Designing a minibinder for an AbrB family regulator

The surface this binder covers centres on an acidic loop and an adjoining helix, both bearing hydrophobic side chains, and extends onto nearby strands. It belongs to an AbrB family transcriptional regulator from Syntrophoarchaeum. All structures and binding outcomes here come from computation rather than experiment.

Target sequence: MIEINRVITKKILEGGKITIPKDIIVRFNIKPNDKLKCETKGHTFIKPVIANNRITIPIEIREILKLKKGDRTDITIISKIEDFDVNLAGLMRSEKKGRKKNKQL

Starting binder, a helical design of 83 residues: SLLEERALAEIRSELLIKKEKYKAQMSKLPKNLSERNLRRIKNAIIEKAIEHYKIMFTFMKDSDVEDFVNSVVDNMFPEIIAQ

Computed backbone of the complex, before any changes:
Amino acid sequence: MIEINRVITKKILEGGKITIPKDIIVRFNIKPNDKLKCETKGHTFIKPVIANNRITIPIEIREILKLKKGDRTDITIISKIEDFDVNLAGLMRSEKKGRKKNKQL
Amino acid sequence: SLLEERALAEIRSELLIKKEKYKAQMSKLPKNLSERNLRRIKNAIIEKAIEHYKIMFTFMKDSDVEDFVNSVVDNMFPEIIAQ
């Protein structure tokens, strides 16, 4: 988990999406499918970054706050949770099992 | 609970997407990997997924996340390693 702690003001797009500013994407190396922990008006959510550097405000939060397409809202980007991955080729090349036969002679 | 059921559905959905990614990676590996190496691959996927989803769904018992991830990965792993 990488702390970001940036406040942005964004217009809500179709489907409850907001665009993450490119400077934050670049500065914090945010990649597709990384998840952002965010907060808006006291409601916290975790959502993946999808196409065009966007995240979706959950519909439950949008209904509570009466947020609609075209509205502007402040969103605090709290942290990044990197997508998990296993590189299978790297796993097969590596002898980093944490154990080799101990050769104490 | 409905919150727990939604979390499990999200875990399953995301793991199904990753299944396709791992199938593609497997196709680029040498054929006839040992059972030990296949077990290493499976355990690496399980361990990373458990770590990630425990962070995502702190309201769930660790054992519930562990058991579900194990079940889903066990079920899809034959397809991941199929030629």

Every mutation is in the binder. Each variant is compared with the parent, the best design up to that point.

Problem: What does Y53F, in helix 2, do?

Solution: Predicted binding is about the same, so the parent stays. Either ring rests against target F84, suggesting that the tyrosine hydroxyl adds little.

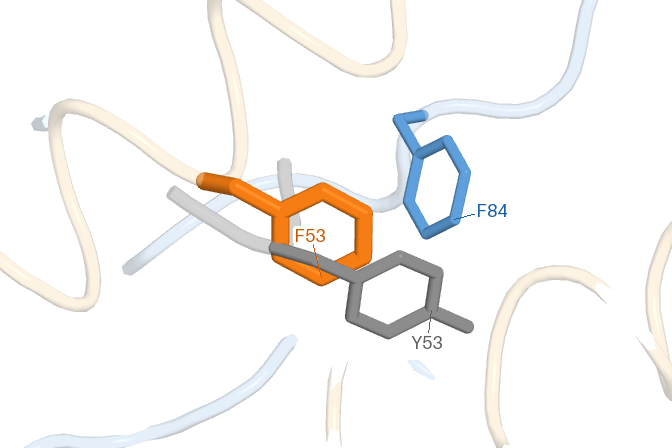
Y53F beside target F84, with the old side chain gray, the new one orange and the target residue blue. The close-ups each come from a single predicted structure, whose polar contacts are dashed; only those that persist from model to model count as bonds in the text.

Problem: How does K21Y/M56G, spanning helices 1 and 2, fare?

Solution: It is predicted to bind worse. Binder position 21 trades a salt bridge with target D85 for a hydrogen bond and packing. Binder M56 lies against target K35 and I81, whereas glycine only grazes target F45 and I46. Either mutation could be responsible.

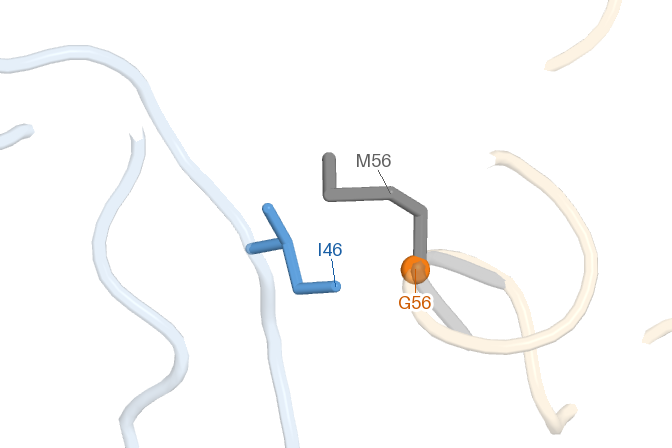
M56G near target I46, with the old binder overlaid on the new pose.

Problem: What follows from I55Q in helix 2?

Solution: This variant is predicted to bind more tightly and becomes the parent. Glutamine keeps isoleucine's contact with target I81 and adds a hydrogen bond to the backbone of target M1. The gain need not come from that bond, since a longer, more flexible side chain may simply fit better.

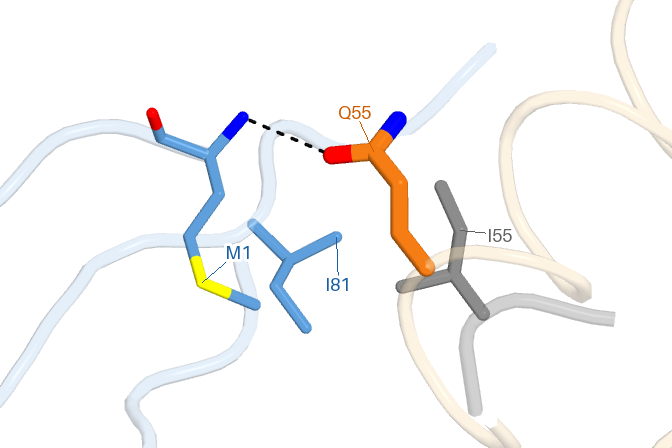
I55Q with target M1 and I81.

Problem: What happens with K18L/R36A, in helices 1 and 2?

Solution: The pair is predicted to bind far worse. In the parent, binder K18 forms a salt bridge with target D83, and both packs against target F84 and hydrogen-bonds to its backbone. Binder R36 pairs with target E95, though close to the like-charged target R99. The variant cannot be placed reliably, perhaps for want of these salt bridges.

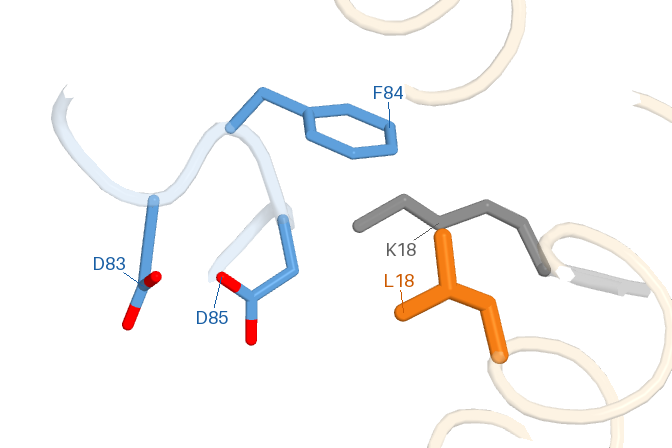
K18L with target D83, F84 and D85.

Problem: How does M56Q, in helix 2, compare?

Solution: It is predicted to bind better, and joins I55Q in the parent. Glutamine still lies against target K35, now also hydrogen-bonds to it, and touches target I46 instead of I81. Binder E10 and H52 gain contacts with the same lysine. An amide probably suits this charged neighbour better than methionine does.

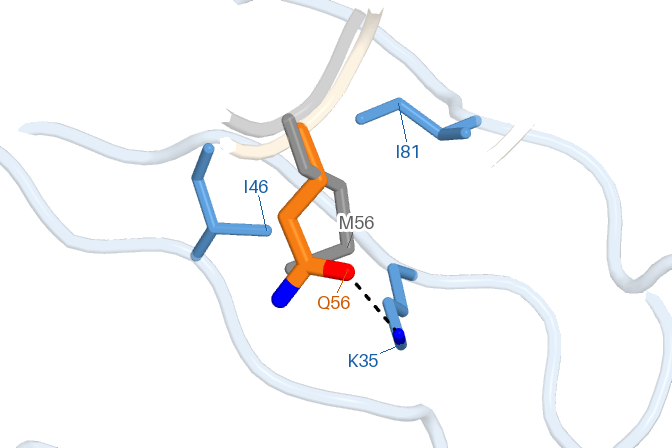
M56Q among target K35, I46 and I81.

Problem: What does the charge reversal E14R do in helix 1?

Solution: The variant is predicted to bind far more weakly. Binder E14 forms a salt bridge with target K35, and with arginine no dependable complex emerges. Losing the negative partner for that lysine is the likely cause.

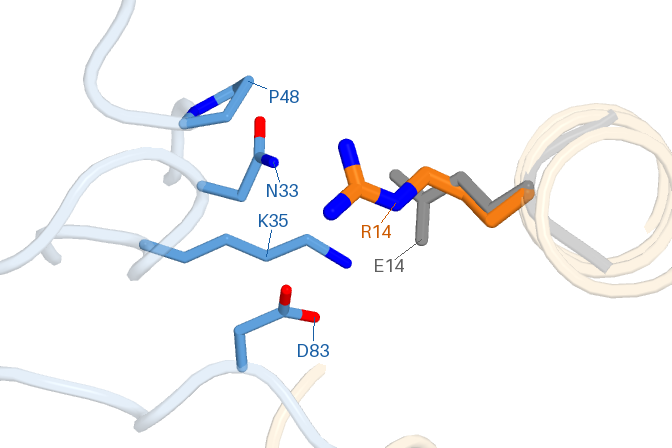
E14R overlaid on the parent's pose, with target N33, K35, P48 and D83.

Problem: What about an uncharged ring there, E14Y?

Solution: This too is predicted to bind far worse, and its placement is uncertain. Tyrosine adds no positive charge near target K35, so losing the acid seems enough to do the damage.

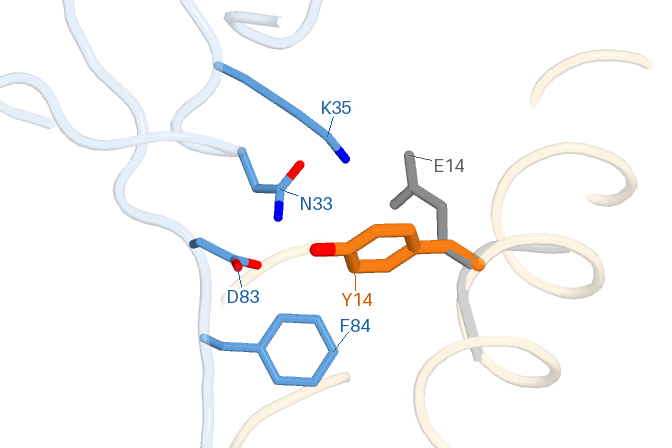
E14Y overlaid on the parent's pose, with target N33, K35, D83 and F84.

Problem: What is the effect of K18Q in helix 1?

Solution: Much weaker binding is predicted. Glutamine still touches target F84 but loses lysine's bond to that backbone and its salt bridge with target D83. Salt bridges from binder E10 and R36 also disappear. Packing alone appears insufficient beside this acidic loop.

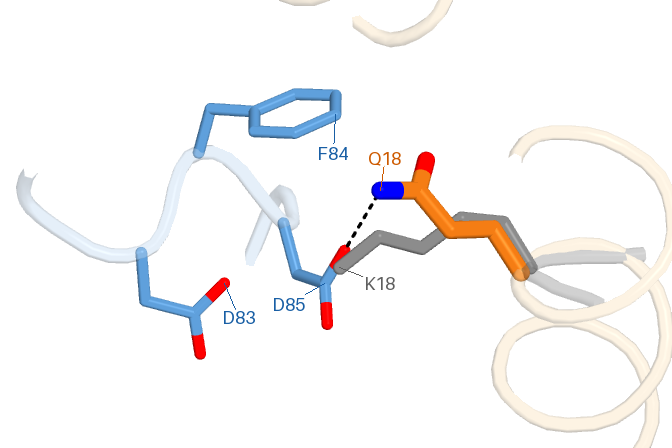
K18Q with target D83, F84 and D85.

Problem: How does L15R/L29Y, in helix 1 and the following loop, turn out?

Solution: It is predicted to bind far more weakly. The parent's L15 and L29 touch target F84 and A89, respectively. Added charge or bulk may disrupt these hydrophobic contacts, but with two mutations and no trustworthy model of the complex, the cause stays open.

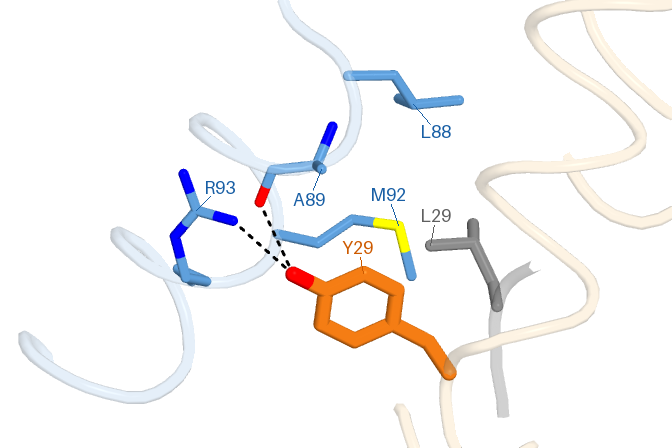
L29Y with target L88, A89, M92 and R93.

Problem: Does A44V, in helix 2, change anything?

Solution: Predicted binding holds level, and the mutation is not kept. Valine retains alanine's contact with target V86 and also reaches target L91. Binder R40 gains a hydrogen bond to target S94 while binder Y22 loses one to the target V86 backbone, so the changes may cancel.

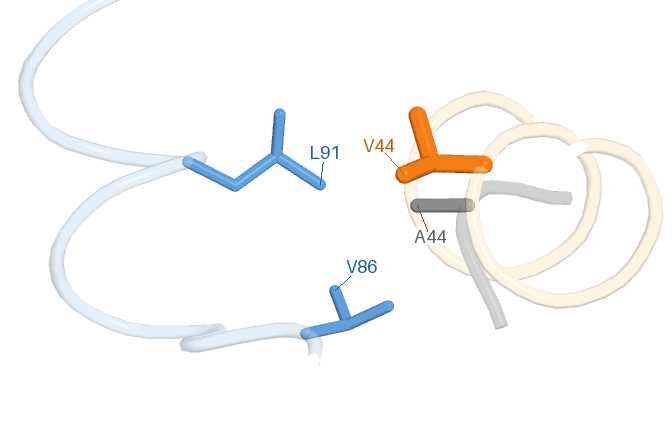
A44V with target V86 and L91.

Problem: What comes of Y22F in helix 1?

Solution: The variant is predicted to bind worse. Tyrosine hydrogen-bonds to target D85 and the V86 backbone while packing against target V86 and L88. Phenylalanine keeps only the V86 packing, which suggests that this ring needs a polar group.

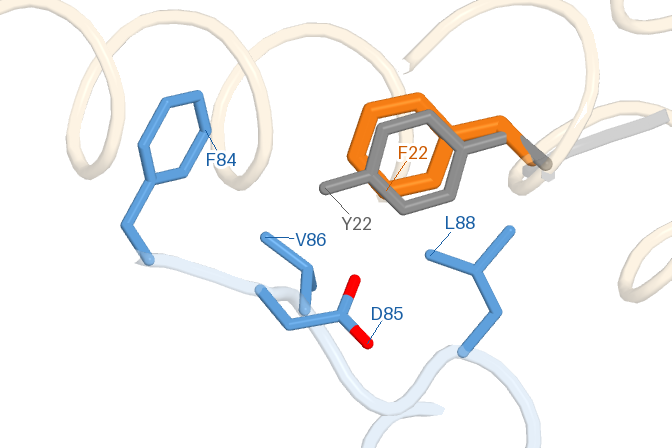
Y22F with target F84, D85, V86 and L88.

Problem: What does Q55E do in helix 2?

Solution: It is predicted to bind about as well, leaving the parent in place. Like glutamine, glutamate bonds to the backbone of target M1 and touches target I81. Its charge and added packing against M1 bring no evident benefit.

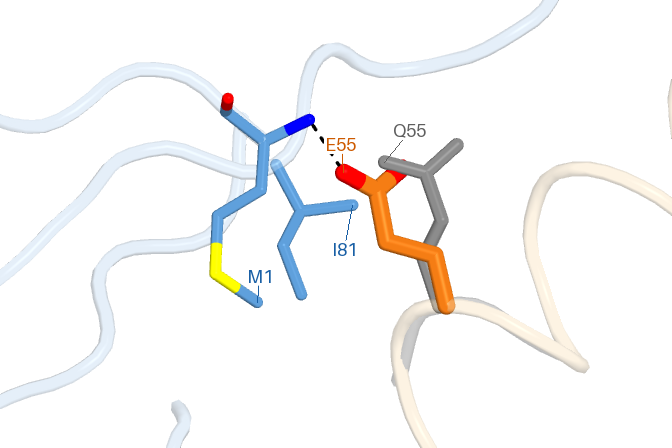
Q55E with target M1 and I81.

Problem: And Q55M at the same position?

Solution: Predicted binding is again essentially unchanged, and glutamine stays. Methionine only brushes target M1 and I81 and lacks the hydrogen bond, so that bond looks dispensable. The contacts do not explain why methionine keeps pace.

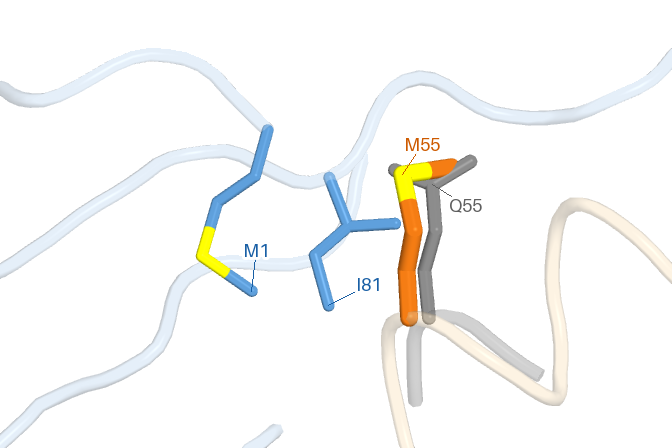
Q55M with target M1 and I81.

Problem: How does Y22W/M76F, in helices 1 and 3, fare?

Solution: The pair is predicted to bind more tightly, and both mutations enter the parent. Tryptophan keeps the hydrogen bond to target D85 and the packing against target L88, exchanging contacts with target V86 for F84. Binder I41 reaches target L91, although binder E10 and K21 lose salt bridges. Binder position 76 makes no lasting target contact before or after, so tryptophan is the likelier contributor, but neither mutation is tested alone.

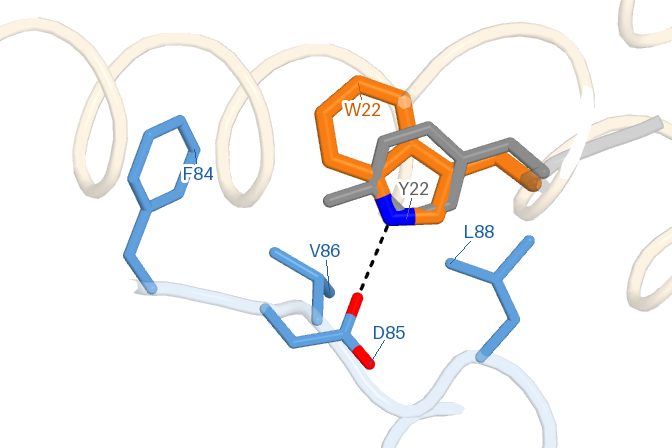
Y22W with target F84, D85, V86 and L88.

Problem: What happens with E14L/Y53L, in helices 1 and 2?

Solution: This variant is predicted to bind far worse. It removes the acid that pairs with target K35 and a ring that meets target F84, and no reliable arrangement is found. The other mutations of binder E14 suggest that losing the acid could suffice.

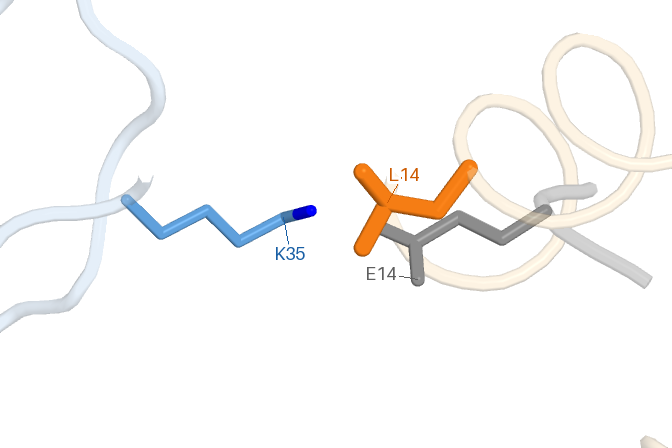
E14L beside target K35.

Problem: What is the effect of Y53Q in helix 2?

Solution: It is predicted to bind more weakly. Glutamine scarcely reaches target F84, where tyrosine packs, and binder K18 and W22 each lose a hydrogen bond to the target loop. New contacts from binder L15 and K21 apparently cannot replace the ring.

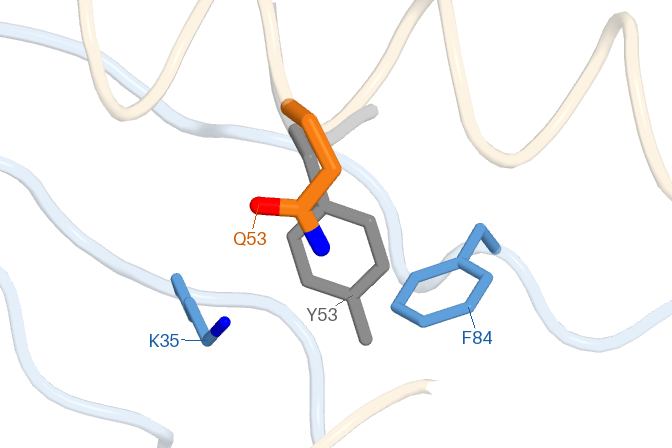
Y53Q with target K35 and F84.

The best design overall carries Y22W/I55Q/M56Q/M76F. It is predicted to bind far better than the start, with a confidently modelled interface.

Final sequence: SLLEERALAEIRSELLIKKEKWKAQMSKLPKNLSERNLRRIKNAIIEKAIEHYKQQFTFMKDSDVEDFVNSVVDNFFPEIIAQ

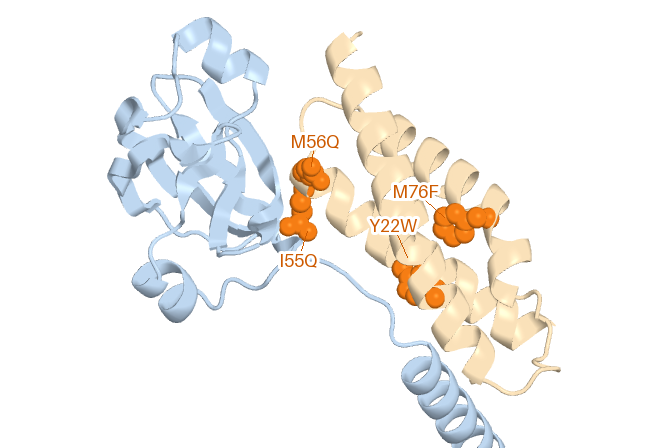
The final complex, with the target pale blue, the binder pale orange and side chains that differ from the start as orange spheres.

The predictions favor a binder that covers the target's hydrophobic residues and matches the charges beside them. The clearest preferences are glutamate at binder position 14, facing target K35, and lysine at 18, facing target D83 and the F84 backbone. Binder position 22 favors a ring able to donate a hydrogen bond to target D85, and 53 a ring against target F84, with or without a hydroxyl. Glutamine suits binder position 56 beside target K35, while 55 accepts glutamine, glutamate or methionine about equally.

In the final model, binder Q25, M26, L29, N37, R40 and I41 cover target L88, A89, L91 and M92, and binder R6 and R36 pair with target E60 and E95, though none of these positions is tested alone. The predictions argue against removing the charges at binder positions 14 and 18, stripping the polar group from the ring at 22, or giving up the ring at 53.